# Editing an antibody Fv against a UPF0235 protein

The target is A2W19_06265, a UPF0235 family protein from an unclassified member of the Spirochaetota.

Target sequence: MPTKTVLEITVSPKSSRQRIAVGDDNSVKAYLTAPPVEGKANAELVGLISKILKIPKSRIRIISGEKNKKKRLQFAGVTREELLSKFKTQPSRYERPG

The binding site spans several strands, a neighbouring helix and adjoining loops, mixing basic side chains with small hydrophobic ones. The binder is an antibody Fv, numbered sequentially along each chain.

Starting heavy and light chains: VH: EVKLLESGPGLVQPSQTLSLTCTVSGFSLTDYDVSWVRQPPGKGLEWIAAIYHDGVAVYNSALKSRLSINRDTSKSQVFLKMNSLQTEDTAIYFCTRQLGSLFFDYWGPGTMVTVSS VL: DIQMTQSPPSLSASLGDKVTITCQASQDIYKLLAWYQQKPGKAPRQLIRYASKLALGTPSRFSGSGSGRDFSFSISNVASEDIASYYCLQDVESDTFGAGTKLEIK

Initially, heavy CDR-H2 faces target Pro56, Ser58 and Arg59. Light CDR-L3 runs alongside target Thr3 and Lys4, while CDR-L1 covers target Ile63. All structures and binding changes here are computed, and none has been confirmed by measurement.

## 1. Light V92L/E93Y

The binder with light V92L/E93Y is predicted to bind more strongly than the starting design. Both CDR-L3 positions keep their backbone-mediated hydrogen bonds, 92 to target Gln74 and 93 to target Thr3 and Lys4. Both new side chains also reach target Val6, and heavy Leu99 now meets target Ser58. Covering the hydrophobic valine probably helps, though neither edit is tested alone. Both are carried forward.

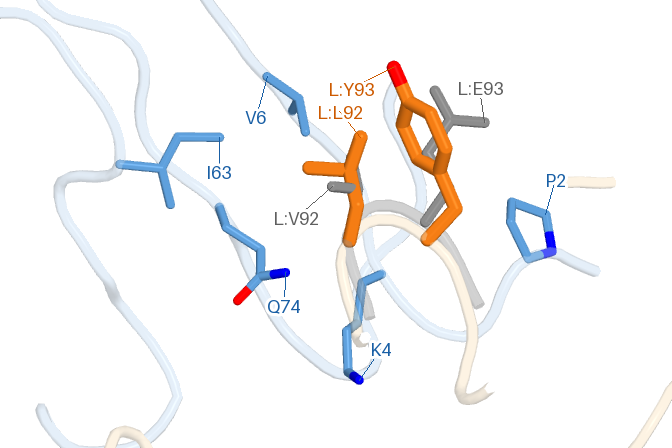
Light V92L/E93Y near target Lys4, Val6 and Gln74, with old side chains gray, new ones orange and target residues blue. Only one of the repeated predictions is pictured each time, with dashes for its possible hydrogen bonds; the description keeps to bonds found in a majority of the models.

## 2. Heavy L99I

With heavy L99I, predicted binding gets worse than in the best design so far. In CDR-H3, leucine rests against target Ser58, whereas isoleucine makes no lasting contact. Branching closer to the backbone may shorten its reach, and a new contact between heavy Ser101 and target Arg61 apparently does not compensate. Leucine stays.

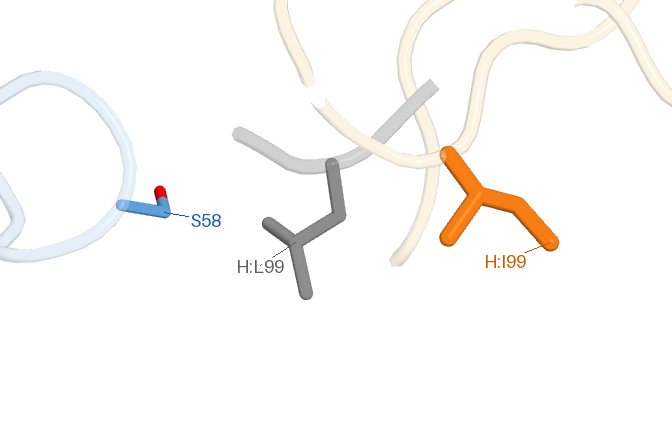
Heavy L99I beside target Ser58.

## 3. Heavy Y52F and light L32M

With heavy Y52F and light L32M in place, the model suggests much poorer binding. Heavy Tyr52 had lain against target Arg59, Ala76 and Gly77, and light Leu32 against target Ile63. The variant cannot be placed reliably on the target, so contacts cannot show whether the missing hydroxyl or the flexible methionine matters. Neither is kept.

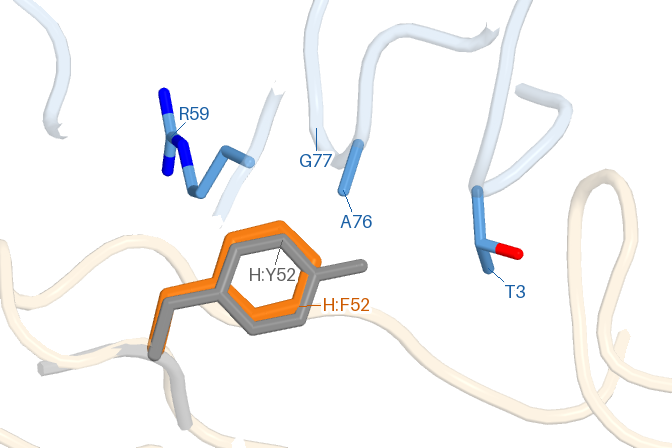
Heavy Y52F near target Arg59, Ala76 and Gly77, with the variant laid onto the earlier design's pose.

## 4. Heavy D31S/L102N

Heavy D31S/L102N gives a far stronger predicted binder than the best design so far. The edits remove a charge from CDR-H1 and a hydrophobic side chain from CDR-H3. Neither position touches the target consistently before or after, so contacts do not explain the gain, although loop shape might. Both are carried forward.

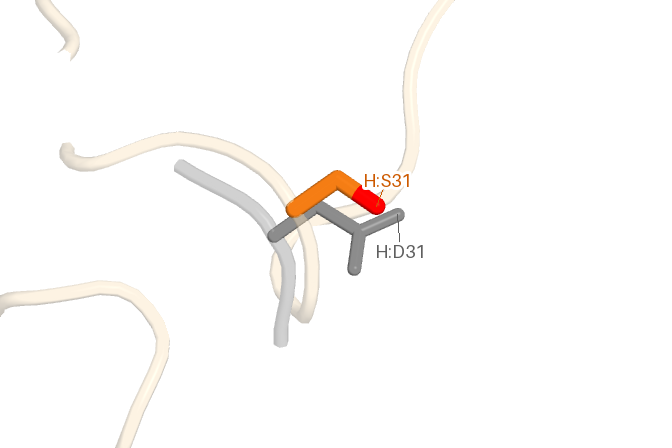
Heavy D31S, with no target residue close enough to be drawn.

## 5. Heavy Y52F/G100H

When it comes to heavy Y52F/G100H, computed binding declines. Phe52 retains tyrosine's contacts with target Arg59 and Ala76. His100 leans on target Ser58, where glycine only grazed Ser58 and Arg61. Losing either the hydroxyl or glycine's backbone freedom could be responsible. Both edits are dropped.

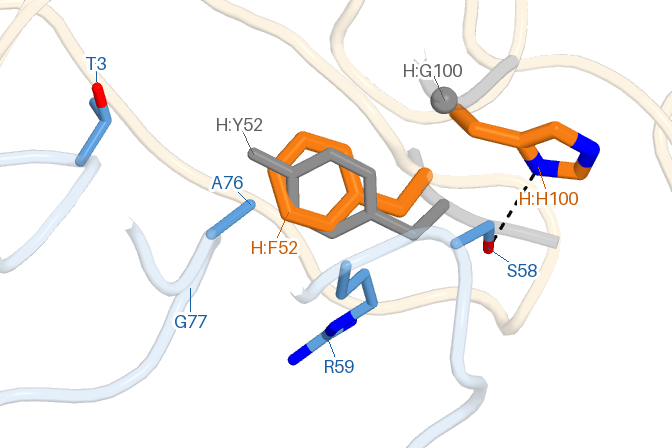
Heavy Y52F/G100H near target Ser58, Arg59 and Ala76.

## 6. Light L92W

Carrying light L92W, the binder is expected to bind far less well. Leucine had covered target Val6 while hydrogen bonding through the backbone to target Gln74. Tryptophan yields no trustworthy model of the complex, perhaps because its indole is too large for this space. Leucine stays.

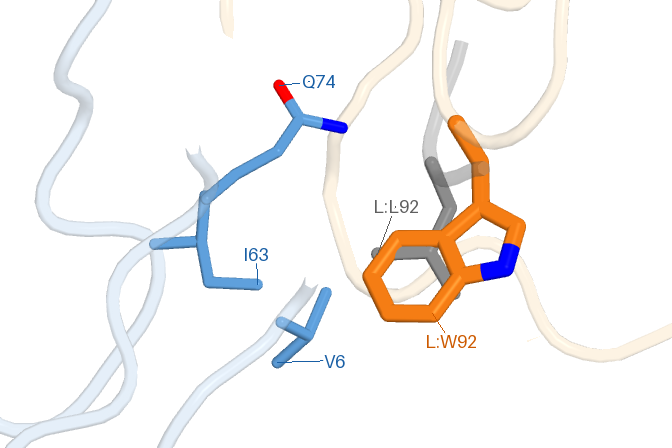
Light L92W near target Val6, Ile63 and Gln74.

## 7. Heavy Y52L and light Y93F

The binder with heavy Y52L and light Y93F is predicted to be much weaker. The edits remove the aromatic ring beside target Arg59 and the hydroxyl of the tyrosine lying over target Pro2 and Val6. No dependable binding geometry emerges, and this variant cannot separate the effects. Both tyrosines stay.

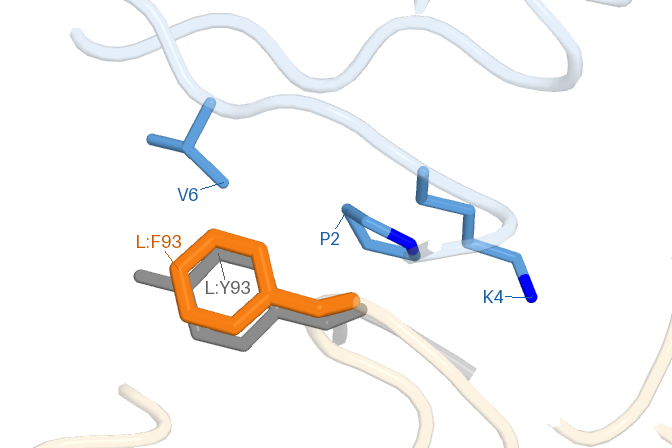
Light Y93F near target Pro2, Lys4 and Val6.

## 8. Heavy H53N

With heavy H53N, predicted binding gets better. In CDR-H2, histidine touched target Pro56 and hydrogen bonded to target Ser58. Asparagine gives up the proline contact but keeps the bond, suggesting that a compact amide suits this polar spot on the helix. The edit is carried forward.

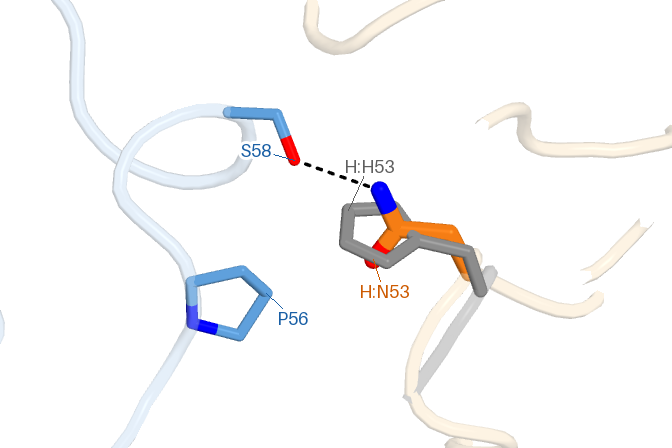
Heavy H53N beside target Pro56 and Ser58.

## 9. Heavy V56S/S101Y

With heavy V56S/S101Y in place, the model points to far poorer binding. Tyr101 presses against target Arg61, which serine only brushed. However, Ser56 scarcely reaches target Arg59, where valine sat closely, and heavy Asp54 loses its packing there too. Loosening the enclosure around Arg59 may be costly, though the bulky tyrosine could also contribute. Neither edit is kept.

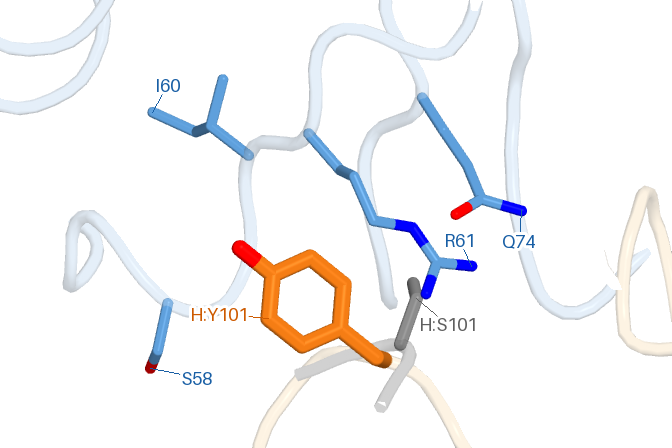
Heavy S101Y near target Ser58, Arg61 and Gln74.

## 10. Heavy Y52L

Heavy Y52L alone gives a weaker predicted binder than the best design so far. Leucine still touches target Arg59 and Ala76, so the contacts leave the loss unexplained. Tyrosine's flat ring and polar tip may complement arginine better. The milder loss than in variant 7 hints that light Y93F contributed there, although heavy position 53 has since changed. Tyrosine stays.

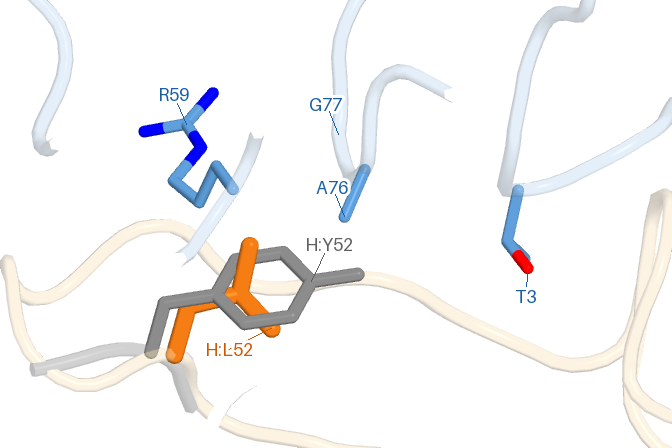
Heavy Y52L near target Arg59, Ala76 and Gly77.

## 11. Heavy Y59N and light Y93Q

For heavy Y59N with light Y93Q, computed binding gets worse. Heavy position 59 only skims target Thr3 either way. Light Gln93 preserves the backbone bonds and touches target Pro2, but leaves target Val6, while light Tyr50 loses its hydrogen bond to target Arg61. Reduced cover of Val6 is one plausible cause. Both edits are dropped.

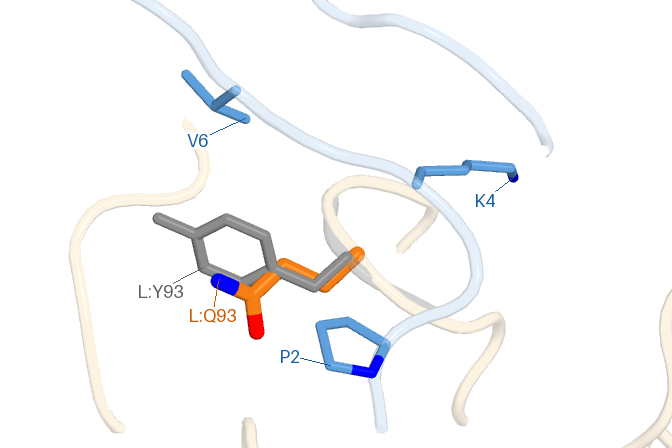
Light Y93Q near target Pro2, Lys4 and Val6.

## 12. Light Y30L

With light Y30L in place, the binder is expected to bind about as well. In CDR-L1, leucine keeps the packing against target Ile63 and Arg72, but loses the Ser64 contact and the hydrogen bond to Arg72. Nonpolar cover may be sufficient here. With no gain, tyrosine stays.

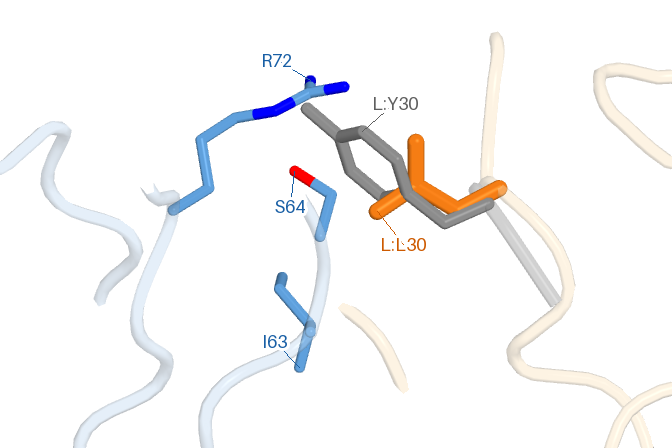
Light Y30L near target Ile63, Ser64 and Arg72.

## 13. Heavy S101R

The binder with heavy S101R is predicted to be comparable to the best design so far. Arginine lies against target Arg61 more fully than serine did. Meanwhile, heavy Leu99 leaves target Ser58, and light Asp91 loses its salt bridge and hydrogen bond to target Lys4. These changes may offset one another. Serine stays.

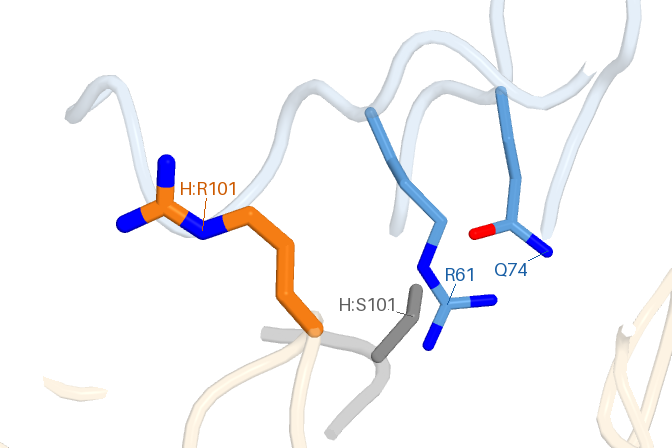
Heavy S101R near target Arg61 and Gln74.

## 14. Heavy L99Q and light L92I

When it comes to heavy L99Q with light L92I, modelled binding stays about where it was. Heavy Gln99 loses the contact with target Ser58. Light Ile92 keeps leucine's interactions with target Val6 and Gln74 and adds target Ile63. A gain may be masking a loss, or both edits may be neutral. Neither is kept.

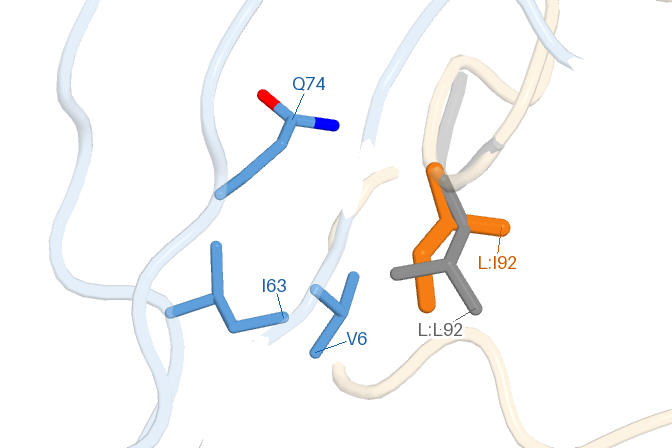
Light L92I near target Val6, Ile63 and Gln74.

## 15. Heavy Y52T/D54F

With heavy Y52T/D54F, the binder is expected to bind far worse. Thr52 leaves target Arg59 and Ala76 and only grazes Gly77. Phe54 meets target Ile55 but cannot form aspartate's salt bridge to Arg59. Heavy Asp33 and Asn53 engage that arginine instead, while heavy Trp47, Asn53 and Val56 lose their former contacts. Dismantling the arginine's surroundings appears to shift the interface. Both edits are dropped.

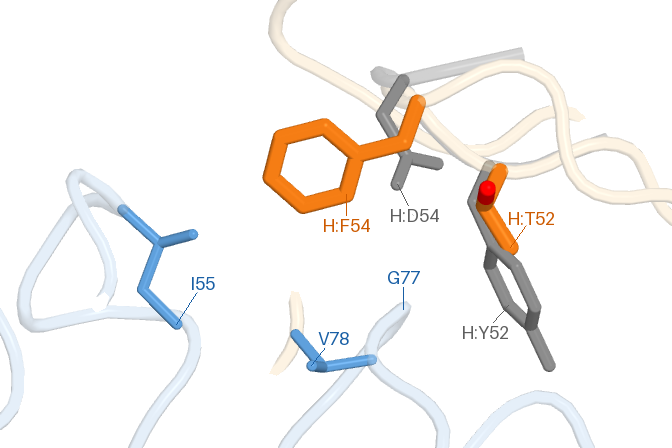
Heavy Y52T/D54F near target Ile55, Gly77 and Val78, with the old binder laid onto the new pose.

## 16. Light Y50N/D91T

Light Y50N/D91T gives a binder of similar predicted strength. Asn50, in CDR-L2, loses tyrosine's hydrogen bond to target Arg61. Thr91 forfeits the salt bridge to target Lys4 but keeps the backbone-mediated bonds to Lys4 and Gln74. The lost interactions may be worth little, as is common where water competes for polar groups. Neither edit is kept.

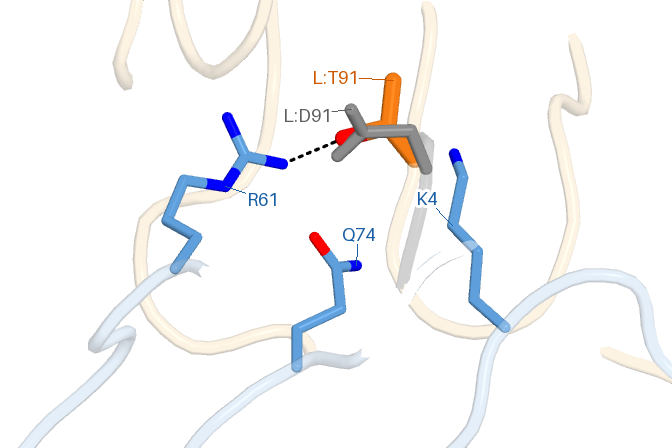
Light D91T, from the paired variant, near target Lys4, Arg61 and Gln74.

## 17. Light D91T

With light D91T alone, predicted binding again holds level. Threonine keeps the backbone-mediated bonds and trades the salt bridge for a hydrogen bond to target Arg61. Heavy Asn102 also bonds to Arg61, and heavy Ser101 meets target Lys4 and Gln74. A negative charge at light position 91 therefore seems dispensable, but with no gain, aspartate stays.

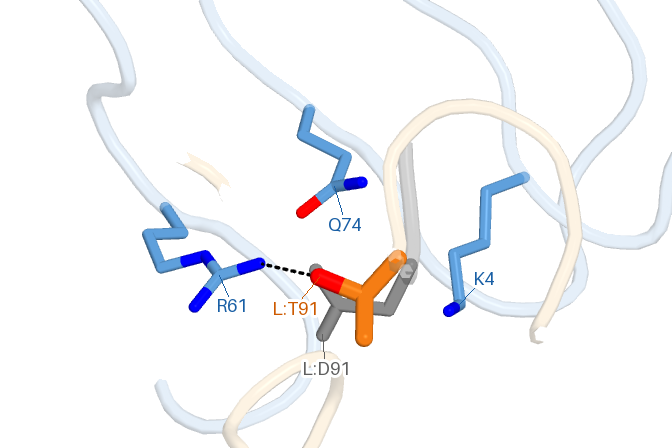
Light D91T near target Lys4, Arg61 and Gln74.

## The resulting design

The best design overall is variant 8, combining light V92L/E93Y with heavy D31S/H53N/L102N. Its interface is modelled with confidence, and it is predicted to bind far better than the starting design.

Final heavy and light chains: VH: EVKLLESGPGLVQPSQTLSLTCTVSGFSLTSYDVSWVRQPPGKGLEWIAAIYNDGVAVYNSALKSRLSINRDTSKSQVFLKMNSLQTEDTAIYFCTRQLGSNFFDYWGPGTMVTVSS VL: DIQMTQSPPSLSASLGDKVTITCQASQDIYKLLAWYQQKPGKAPRQLIRYASKLALGTPSRFSGSGSGRDFSFSISNVASEDIASYYCLQDLYSDTFGAGTKLEIK

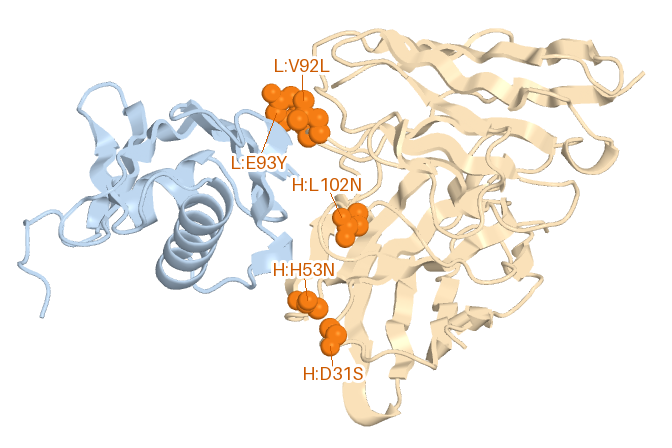
The final complex, with the target pale blue, the binder pale orange and side chains that differ from the start as orange spheres.

## What this target wants from a binder

Around target Arg59, the predictions favor heavy Tyr52, acidic Asp54 and nonpolar Val56, although only position 52 is tested alone. Beside target Ser58, they favor a compact hydrogen-bonding asparagine at heavy 53, and leucine over isoleucine at heavy 99. Heavy Ser31 and Asn102 are favored as a pair, for reasons the contacts do not reveal.

Along target Thr3, Lys4 and Gln74, the favored designs preserve the backbone-mediated bonds of light 91 to 93. They cover target Val6 with a medium aliphatic side chain at light 92 and tyrosine at light 93. Light 30, 50 and 91 appear more tolerant.

The predictions argue against tryptophan at light 92, against replacing heavy Tyr52 or light Tyr93, and against combinations that strip away the side chains surrounding target Arg59.